Interviewer: A proline sits in a strand of the target, 8-oxo-dGTP diphosphatase, among hydrophobic side chains bordered by charged ones.

The target sequence is MNEAVGAIFLSKSTGHMMLNLRSERSTYSNNWAFVGGKLEHNETPLQGLMREIKEELGNSIPNIIDIIPFDVFCTKNGKFKYYSFVIVVENEFVPTLNHESSGYAWVRIGSWPKPLHPGAKNTLLNTNLMKDFYSLWESIREGTQFVNSLPYRY

The starting minibinder is MTIFEALVEDVREEYGERAGDQLSLLVEVYEFKKEEGLPISDMEFRPVVTTEDGETLSGVFRLRPRNDEEFLRAVLRIFGIPPERFLRRFRRR

Predicted structure:
């Protein structure tokens, strides 16, 4: 089983998300992707996510306001899983990139730079997931956390 | 195993691998928030269940737990698991 994780940084103030440009040294070089990578042998998805964030961005990230599980993607043959989380920060920040990335961008929903890494493409081109992401941002921006009135009525 | 691990296993068995995986992520984030002092009082859960017929059932739920008991009971309600039945089984171990 091959498993990977991705961090979708969401700026509360702008509703933009961060994408990183993969370096020429990486697989899928010069593709735009989420911060993230493959899980190590004995990591949970969140453990792997936090390790990847530390490795790729170091101490450049600001305080995290919230972490929200977003999606679990599994290939039809069951050989690959991808776990994505939304990482909420107050404002867009300037990451300190490591040698695996050659650039970054904070982008509006729907304004994706090209080309996209296949992992990011599976998320970003899924219309339902992007509606969910926008709804999430609107909920966070309004300061109320109640999107529906009775989610567990039975 | 913990009570939350037992809950995830029950959901995976009854509602499928994807639903179990999604709940496992929610549980992990809940535990992380408690450890790091992040607010736990407004969490979102978006379970997706695929039936044997291949149909997709999904929902969007808001959880407002103040503690482990409230979190557990909220998840049990989402999946229609009677709390007394679940807790009795766990207690008799």
């Amino acid at each position: 089983m091959n498993e990977a994780v991705g961090a979708i940084f969401l700026s509360k103030s702008t509703g933009h998300m961060m994408l990183n440009l993969r370096s020429e040294r990486s697989t899928y070089s010069n593709n735009w992707a989420f911060v993230g990578g493959k899980l190590e042998h004995n990591e949970t998805p969140l453990q792997g996510l936090m390790r990847e964030i530390k490795e790729e961005l170091g101490n450049s990230i600001p305080n995290i306001i919230d972490i929200i599980p977003f999606d679990v993607f599994c290939t039809k043959n069951g050989k690959f899983k991808y776990y994505s989380f939304v990482i909420v920060v107050e404002n867009e920040f300037v990451p300190t990139l490591n040698h695996e990335s050659s650039g970054y961008a904070w982008v509006r929903i729907g304004s994706w730079p090209k080309p996209l890494h296949p992992g990011a493409k599976n998320t970003l081109l899924n219309t339902n997931l992007m509606k969910d992401f926008y709804s999430l941002w609107e909920s966070i921006r309004e300061g109320t956390q109640f999107v529906n009135s009775l989610p567990y009525r039975y | 195993m913990t009570i939350f691990e037992a809950l995830v296993e029950d959901v995976r068995e009854e509602y499928g691998e994807r639903a179990g995986d999604q709940l496992s992520l929610l549980v992990e984030v809940y535990e992380f928030k408690k450890e790091e002092g992040l607010p736990i009082s407004d969490m979102e859960f978006r379970p997706v269940v695929t039936t044997e017929d291949g149909e997709t059932l999904s929902g969007v739920f808001r959880l407002r737990p103040r503690n482990d008991e409230e979190f557990l009971r909220a998840v049990l309600r989402i999946f229609g698991i009677p709390p007394e039945r679940f807790l009795r089984r766990f207690r008799r171990r």

How do they meet?

Designer: The binder's second helix lies across that proline, the target's P69, while its R46 and R62 reach a target helix. Every structure and binding effect here is computed, with nothing measured.

Interviewer: The first trial makes two substitutions in the binder, F32->H and F61->L. F32 rests against the target's L46, M50 and I67, while F61 only grazes its N148.

Designer: The pair is expected to hurt. The pose shifts, H32 keeps only L46, and L61 has no lasting contact. Histidine may be too polar for this patch, though either substitution could be responsible.

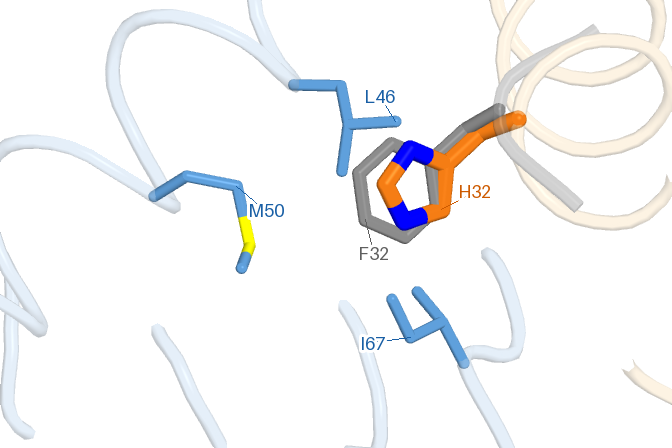
F32->H beside L46, M50 and I67, with the old side chain gray, the new one orange and target residues blue. Throughout, dashed lines are the polar contacts of just the one model drawn; the text goes by what most predictions agree on, which may be fewer bonds.

Interviewer: What about L25->R with E44->Q? L25 nestles among the target's P45, P69, V72, Y83 and F85, and E44 brushes its L136.

Designer: That ranks far lower, with no reliable pose. Burying a charge in that hydrophobic cluster is the likelier cause.

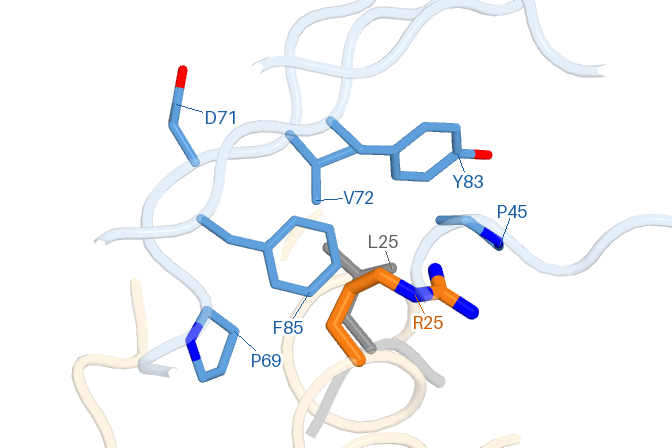
L25->R among the target's P45, P69, V72, Y83 and F85.

Interviewer: Next come D21->E and R77->A. D21 touches the target's V72 and forms a salt bridge with its K81. R77 has no stable partner there.

Designer: This is a much poorer predicted binder, and its placement is uncertain. Glutamate's extra length may fit badly, or losing R77 may affect the binder's own fold.

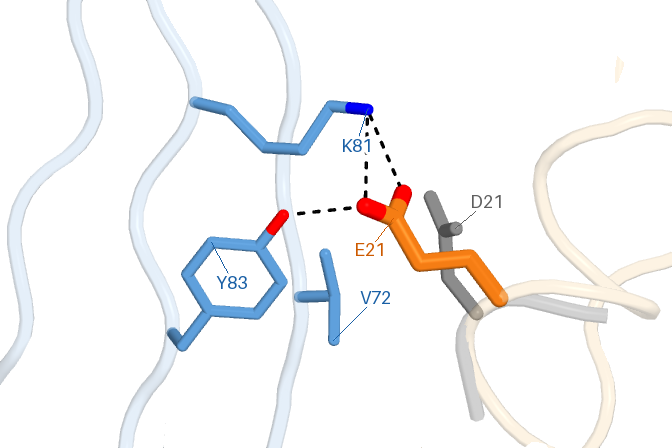
D21->E near the target's V72, K81 and Y83.

Interviewer: And L25->Q with F32->E, at the target's P69 cluster and L46 patch respectively?

Designer: They are computed to be strongly unfavorable, and no dependable pose emerges. Both put polar groups against greasy surfaces, probably shedding water for little return.

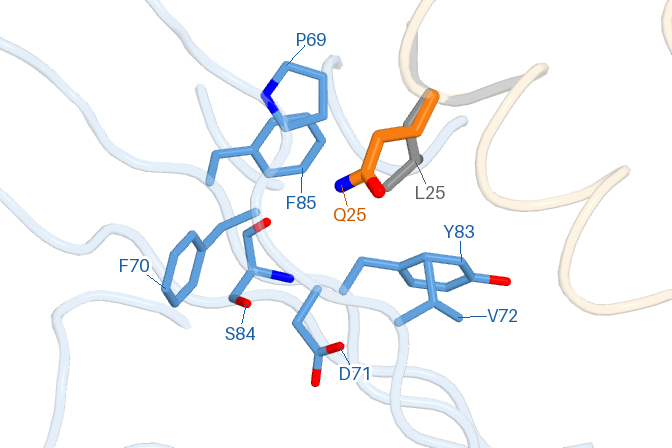
L25->Q laid onto the earlier pose, near the target's P69, V72, Y83 and F85.

Interviewer: What does F32->V do alone, replacing the ring that meets the target's L46, M50 and I67?

Designer: It ranks far lower, without a trustworthy pose. Valine is hydrophobic but short, so this position seems to need reach as well.

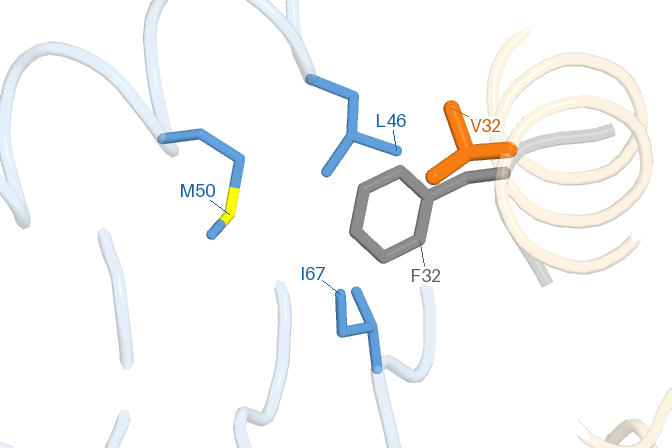
F32->V beside the target's L46, M50 and I67.

Interviewer: Now R46->H, in a binder loop. The arginine packs against the target's D132, forms a salt bridge with it and hydrogen-bonds to its backbone.

Designer: This is predicted to destabilize the complex. In a shifted pose, H46 hydrogen-bonds to D132 and the target's F70 backbone, but the salt bridge is gone. A mostly neutral histidine probably suits the aspartate less well.

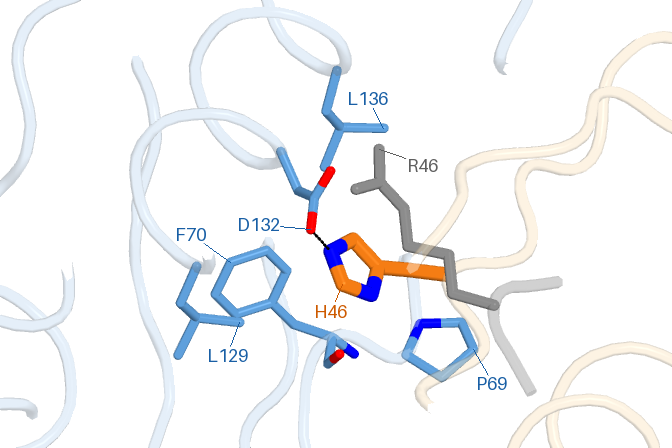
R46->H near the target's F70 and D132.

Interviewer: Take E28->H with K33->E. E28 hydrogen-bonds to the target's T44 and the backbone of L46 and Q47. K33 pairs with the target's D66.

Designer: Together they are expected to hurt badly, leaving the pose unresolved. E33 may repel D66 and H28 may spoil those hydrogen bonds, but their shares are unknown.

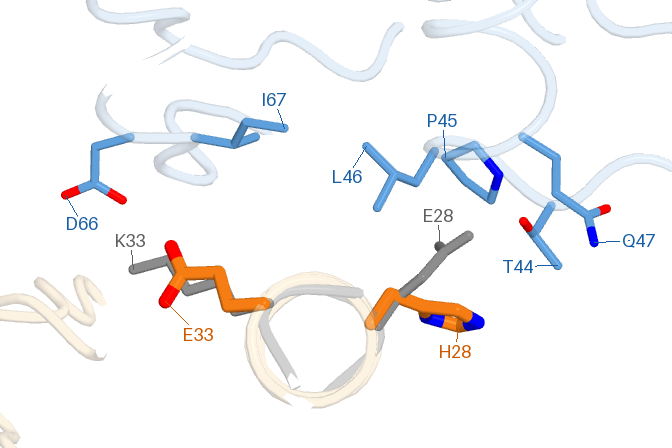
E28->H and K33->E laid onto the earlier pose, near the target's T44, L46, Q47 and D66.

Interviewer: Then K33->R, again facing the target's D66, with V60->I. The valine just skims the target's N148 and P151.

Designer: This ranks far higher and becomes the best design so far. R33 keeps the salt bridge, and I60 settles against the target's S135 and L136. The pose shifts, bringing the binder's Q22, L26 and E44 onto the target's D71, P69 and I68 respectively, while some second-helix contacts lapse. Added hydrophobic packing is a plausible reason, though neither substitution is isolated.

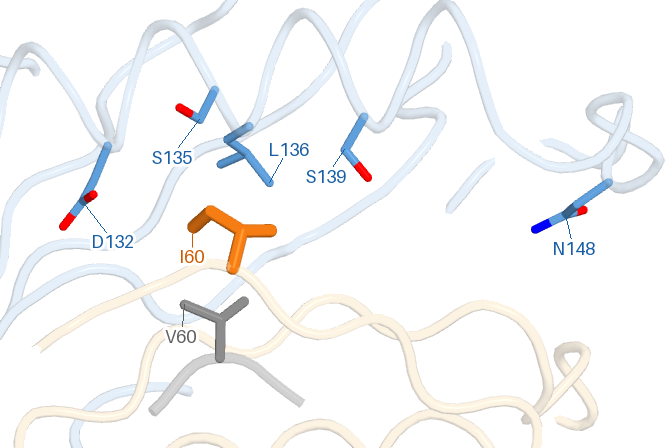
V60->I near the target's S135, L136 and N148.

Interviewer: From there, what about R33->N and R62->S? R33 pairs with the target's D66, while R62 hydrogen-bonds to its S139 and touches G143.

Designer: The variant is a far poorer predicted binder. The pose moves, N33 has no steady partner, and S62 makes only glancing contact. Both side chains are probably too short, and N33 also lacks the charge.

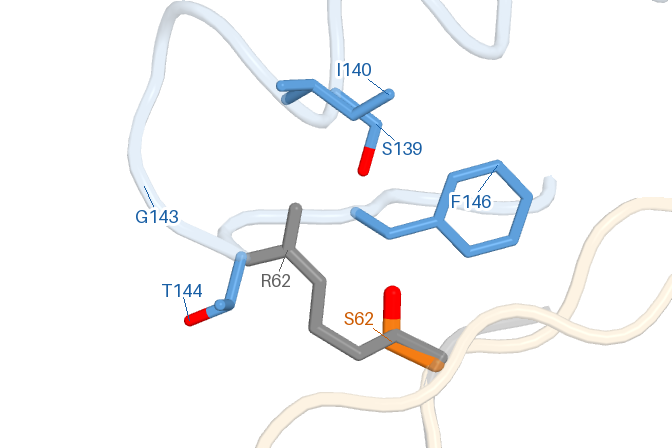
R62->S near the target's S139 and G143.

Interviewer: Consider Q22->F with R46->K. Q22 hydrogen-bonds to the target's D71 and touches V72. R46 now bridges the target's D71 and D132, touches L129 and hydrogen-bonds to the F70 backbone.

Designer: That is computed to be very unfavorable. With the pose altered, F22 lies on the target's P69, F70 and V72, and K46 retains only D132. Both release D71, so the new packing may not repay the lost polar network.

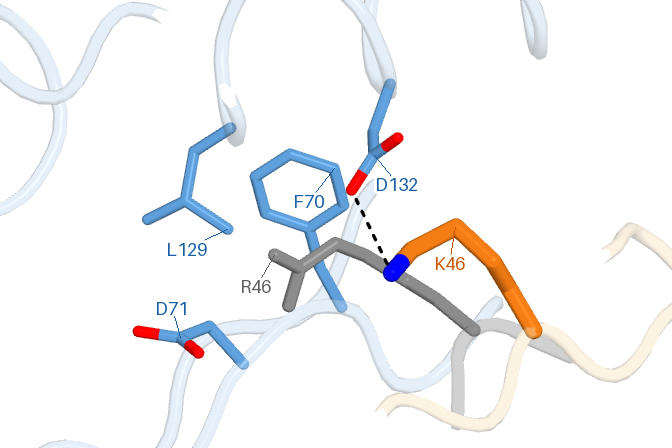
R46->K near the target's F70, D71, L129 and D132.

Interviewer: How about V29->R and R62->G? V29 sits on the target's P69, and R62 holds its S139.

Designer: They rank much lower, with no credible pose. Arginine may crowd the proline, while glycine removes a hydrogen-bonding side chain and could loosen the binder's strand.

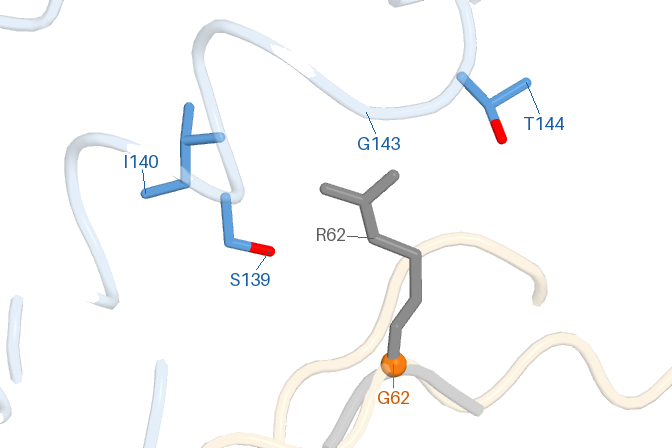
R62->G laid onto the earlier pose, near the target's S139 and G143.

Interviewer: Next, L26->R with E44->R. L26 touches the target's P69. E44 lies against its I68 and L136 and hydrogen-bonds to S139.

Designer: These are predicted to destabilize the complex greatly, and the binder has no clear placement. Both bring bulky charges to largely hydrophobic surfaces, a likely mismatch.

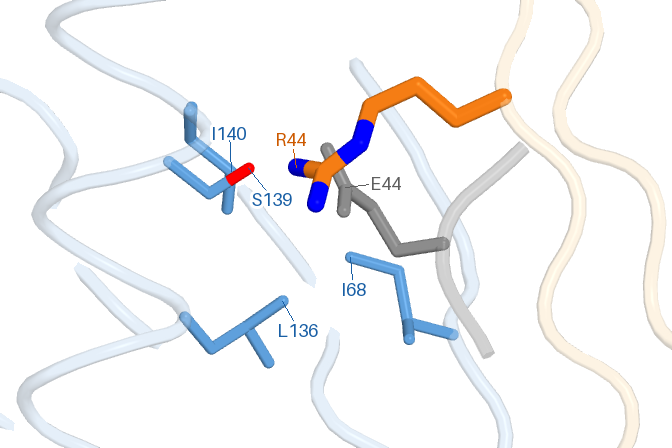
E44->R laid onto the earlier pose, near the target's I68, L136 and S139.

Interviewer: And E44->I alone, at that same spot by the target's I68, L136 and S139?

Designer: It is expected to help, and is carried forward. I44 packs against the target's I68 and I140, and the binder's Q22 gains a hydrogen bond to the target's F70 backbone. A nonpolar side chain apparently suits these isoleucines enough to offset losing the S139 bond.

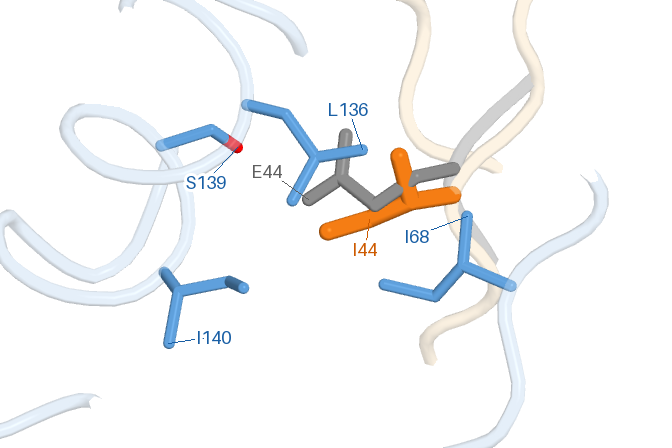
E44->I among the target's I68, L136, S139 and I140.

Interviewer: What of F32->Y? By now the phenylalanine touches only the target's L46.

Designer: The ranking is essentially unchanged, so F32 stays. Tyrosine keeps that contact, suggesting that a large aromatic ring is what matters.

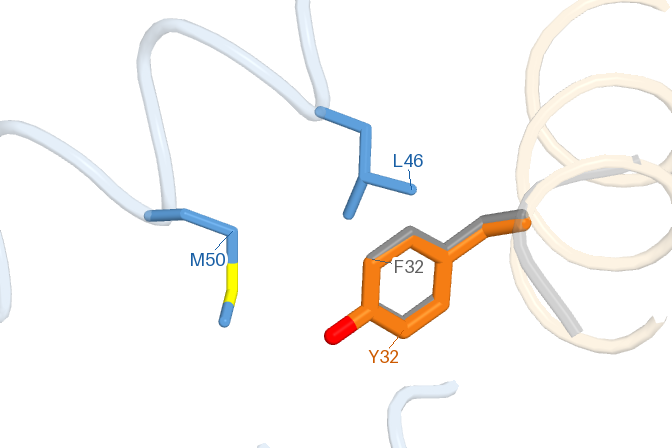
F32->Y beside the target's L46 and M50.

Interviewer: Now E28->Q with E52->P. E28 hydrogen-bonds to the target's T44 and L46 backbone, while E52, in a binder loop, makes no regular target contact.

Designer: The pair is computed to be about neutral and is not kept. Q28 loses T44 but holds L46, and P52 remains clear of the interface.

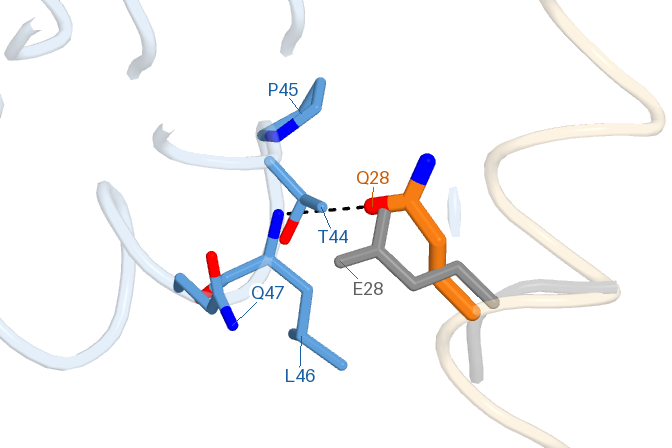
E28->Q near the target's T44 and L46.

Interviewer: Then F61->Y with R77->E. F61 lightly touches the target's V147, and R77 has no consistent target contact.

Designer: This is a better predicted binder, and the best design so far. Neither new residue steadily meets the target. The pose shifts and the binder's Q22 gains a hydrogen bond to the target's V72 backbone, but the contacts leave the cause unclear.

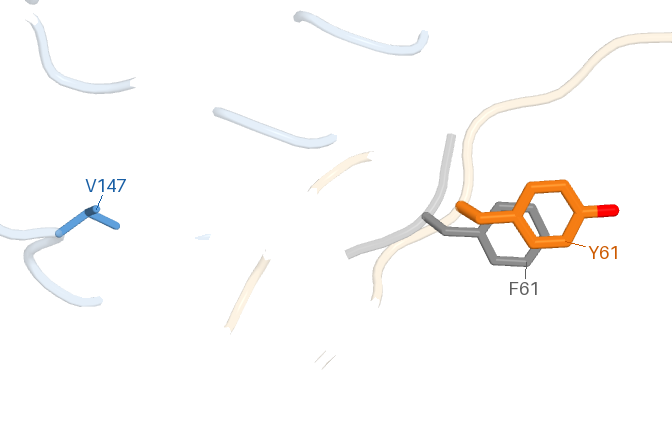
F61->Y near the target's V147.

Interviewer: What does E28->Q do by itself, where glutamate still meets the target's T44 and L46?

Designer: It ranks about level, so E28 remains. Q28 again loses T44 and keeps the L46 backbone bond, so the negative charge appears dispensable.

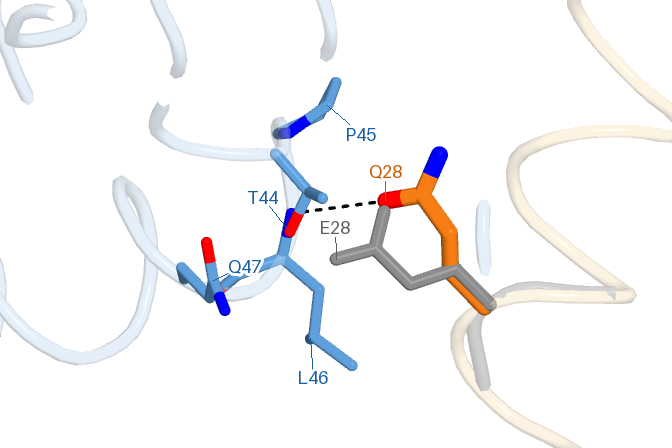
E28->Q beside the target's T44, P45, L46 and Q47.

Interviewer: Which design comes out best overall?

Designer: The one carrying K33->R, E44->I, V60->I, F61->Y and R77->E. It ranks far above the start, with a confidently predicted interface.

Its sequence is MTIFEALVEDVREEYGERAGDQLSLLVEVYEFRKEEGLPISDMIFRPVVTTEDGETLSGIYRLRPRNDEEFLRAVLEIFGIPPERFLRRFRRR

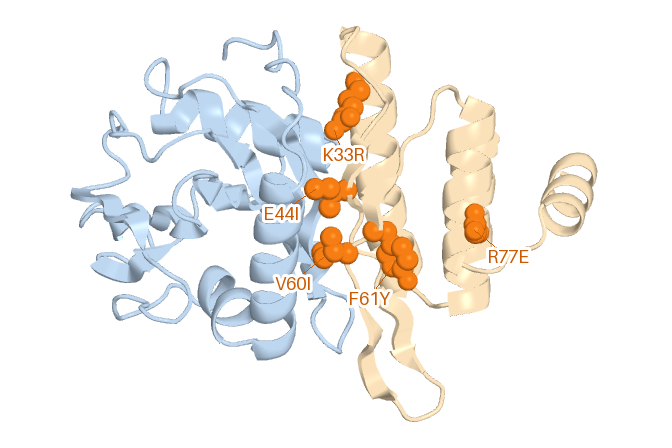
The whole final complex, target pale blue and binder pale orange, with side chains that differ from the start as orange spheres.

Interviewer: So what does this target want from a binder?

Designer: The predictions favor a helix with a hydrophobic face: L25 and V29 at the target's P69 cluster, and phenylalanine or tyrosine at 32 against its L46. Alongside, they favor isoleucine at binder position 44 against the target's I68 and, less certainly, at 60 against its L136.

Polar contacts frame this core. The binder's D21 pairs with the target's K81, R33 with D66, and R46 with D71 and D132. Its Q22 and R62 hydrogen-bond to the target's strand backbone and S139 respectively, and position 28 accepts glutamate or glutamine.

The predictions argue against valine at 32 and histidine at 46. With weaker support, because the substitutions came in pairs, they also disfavor charged or polar groups in the hydrophobic core, an acid facing the target's D66, and short side chains at 62.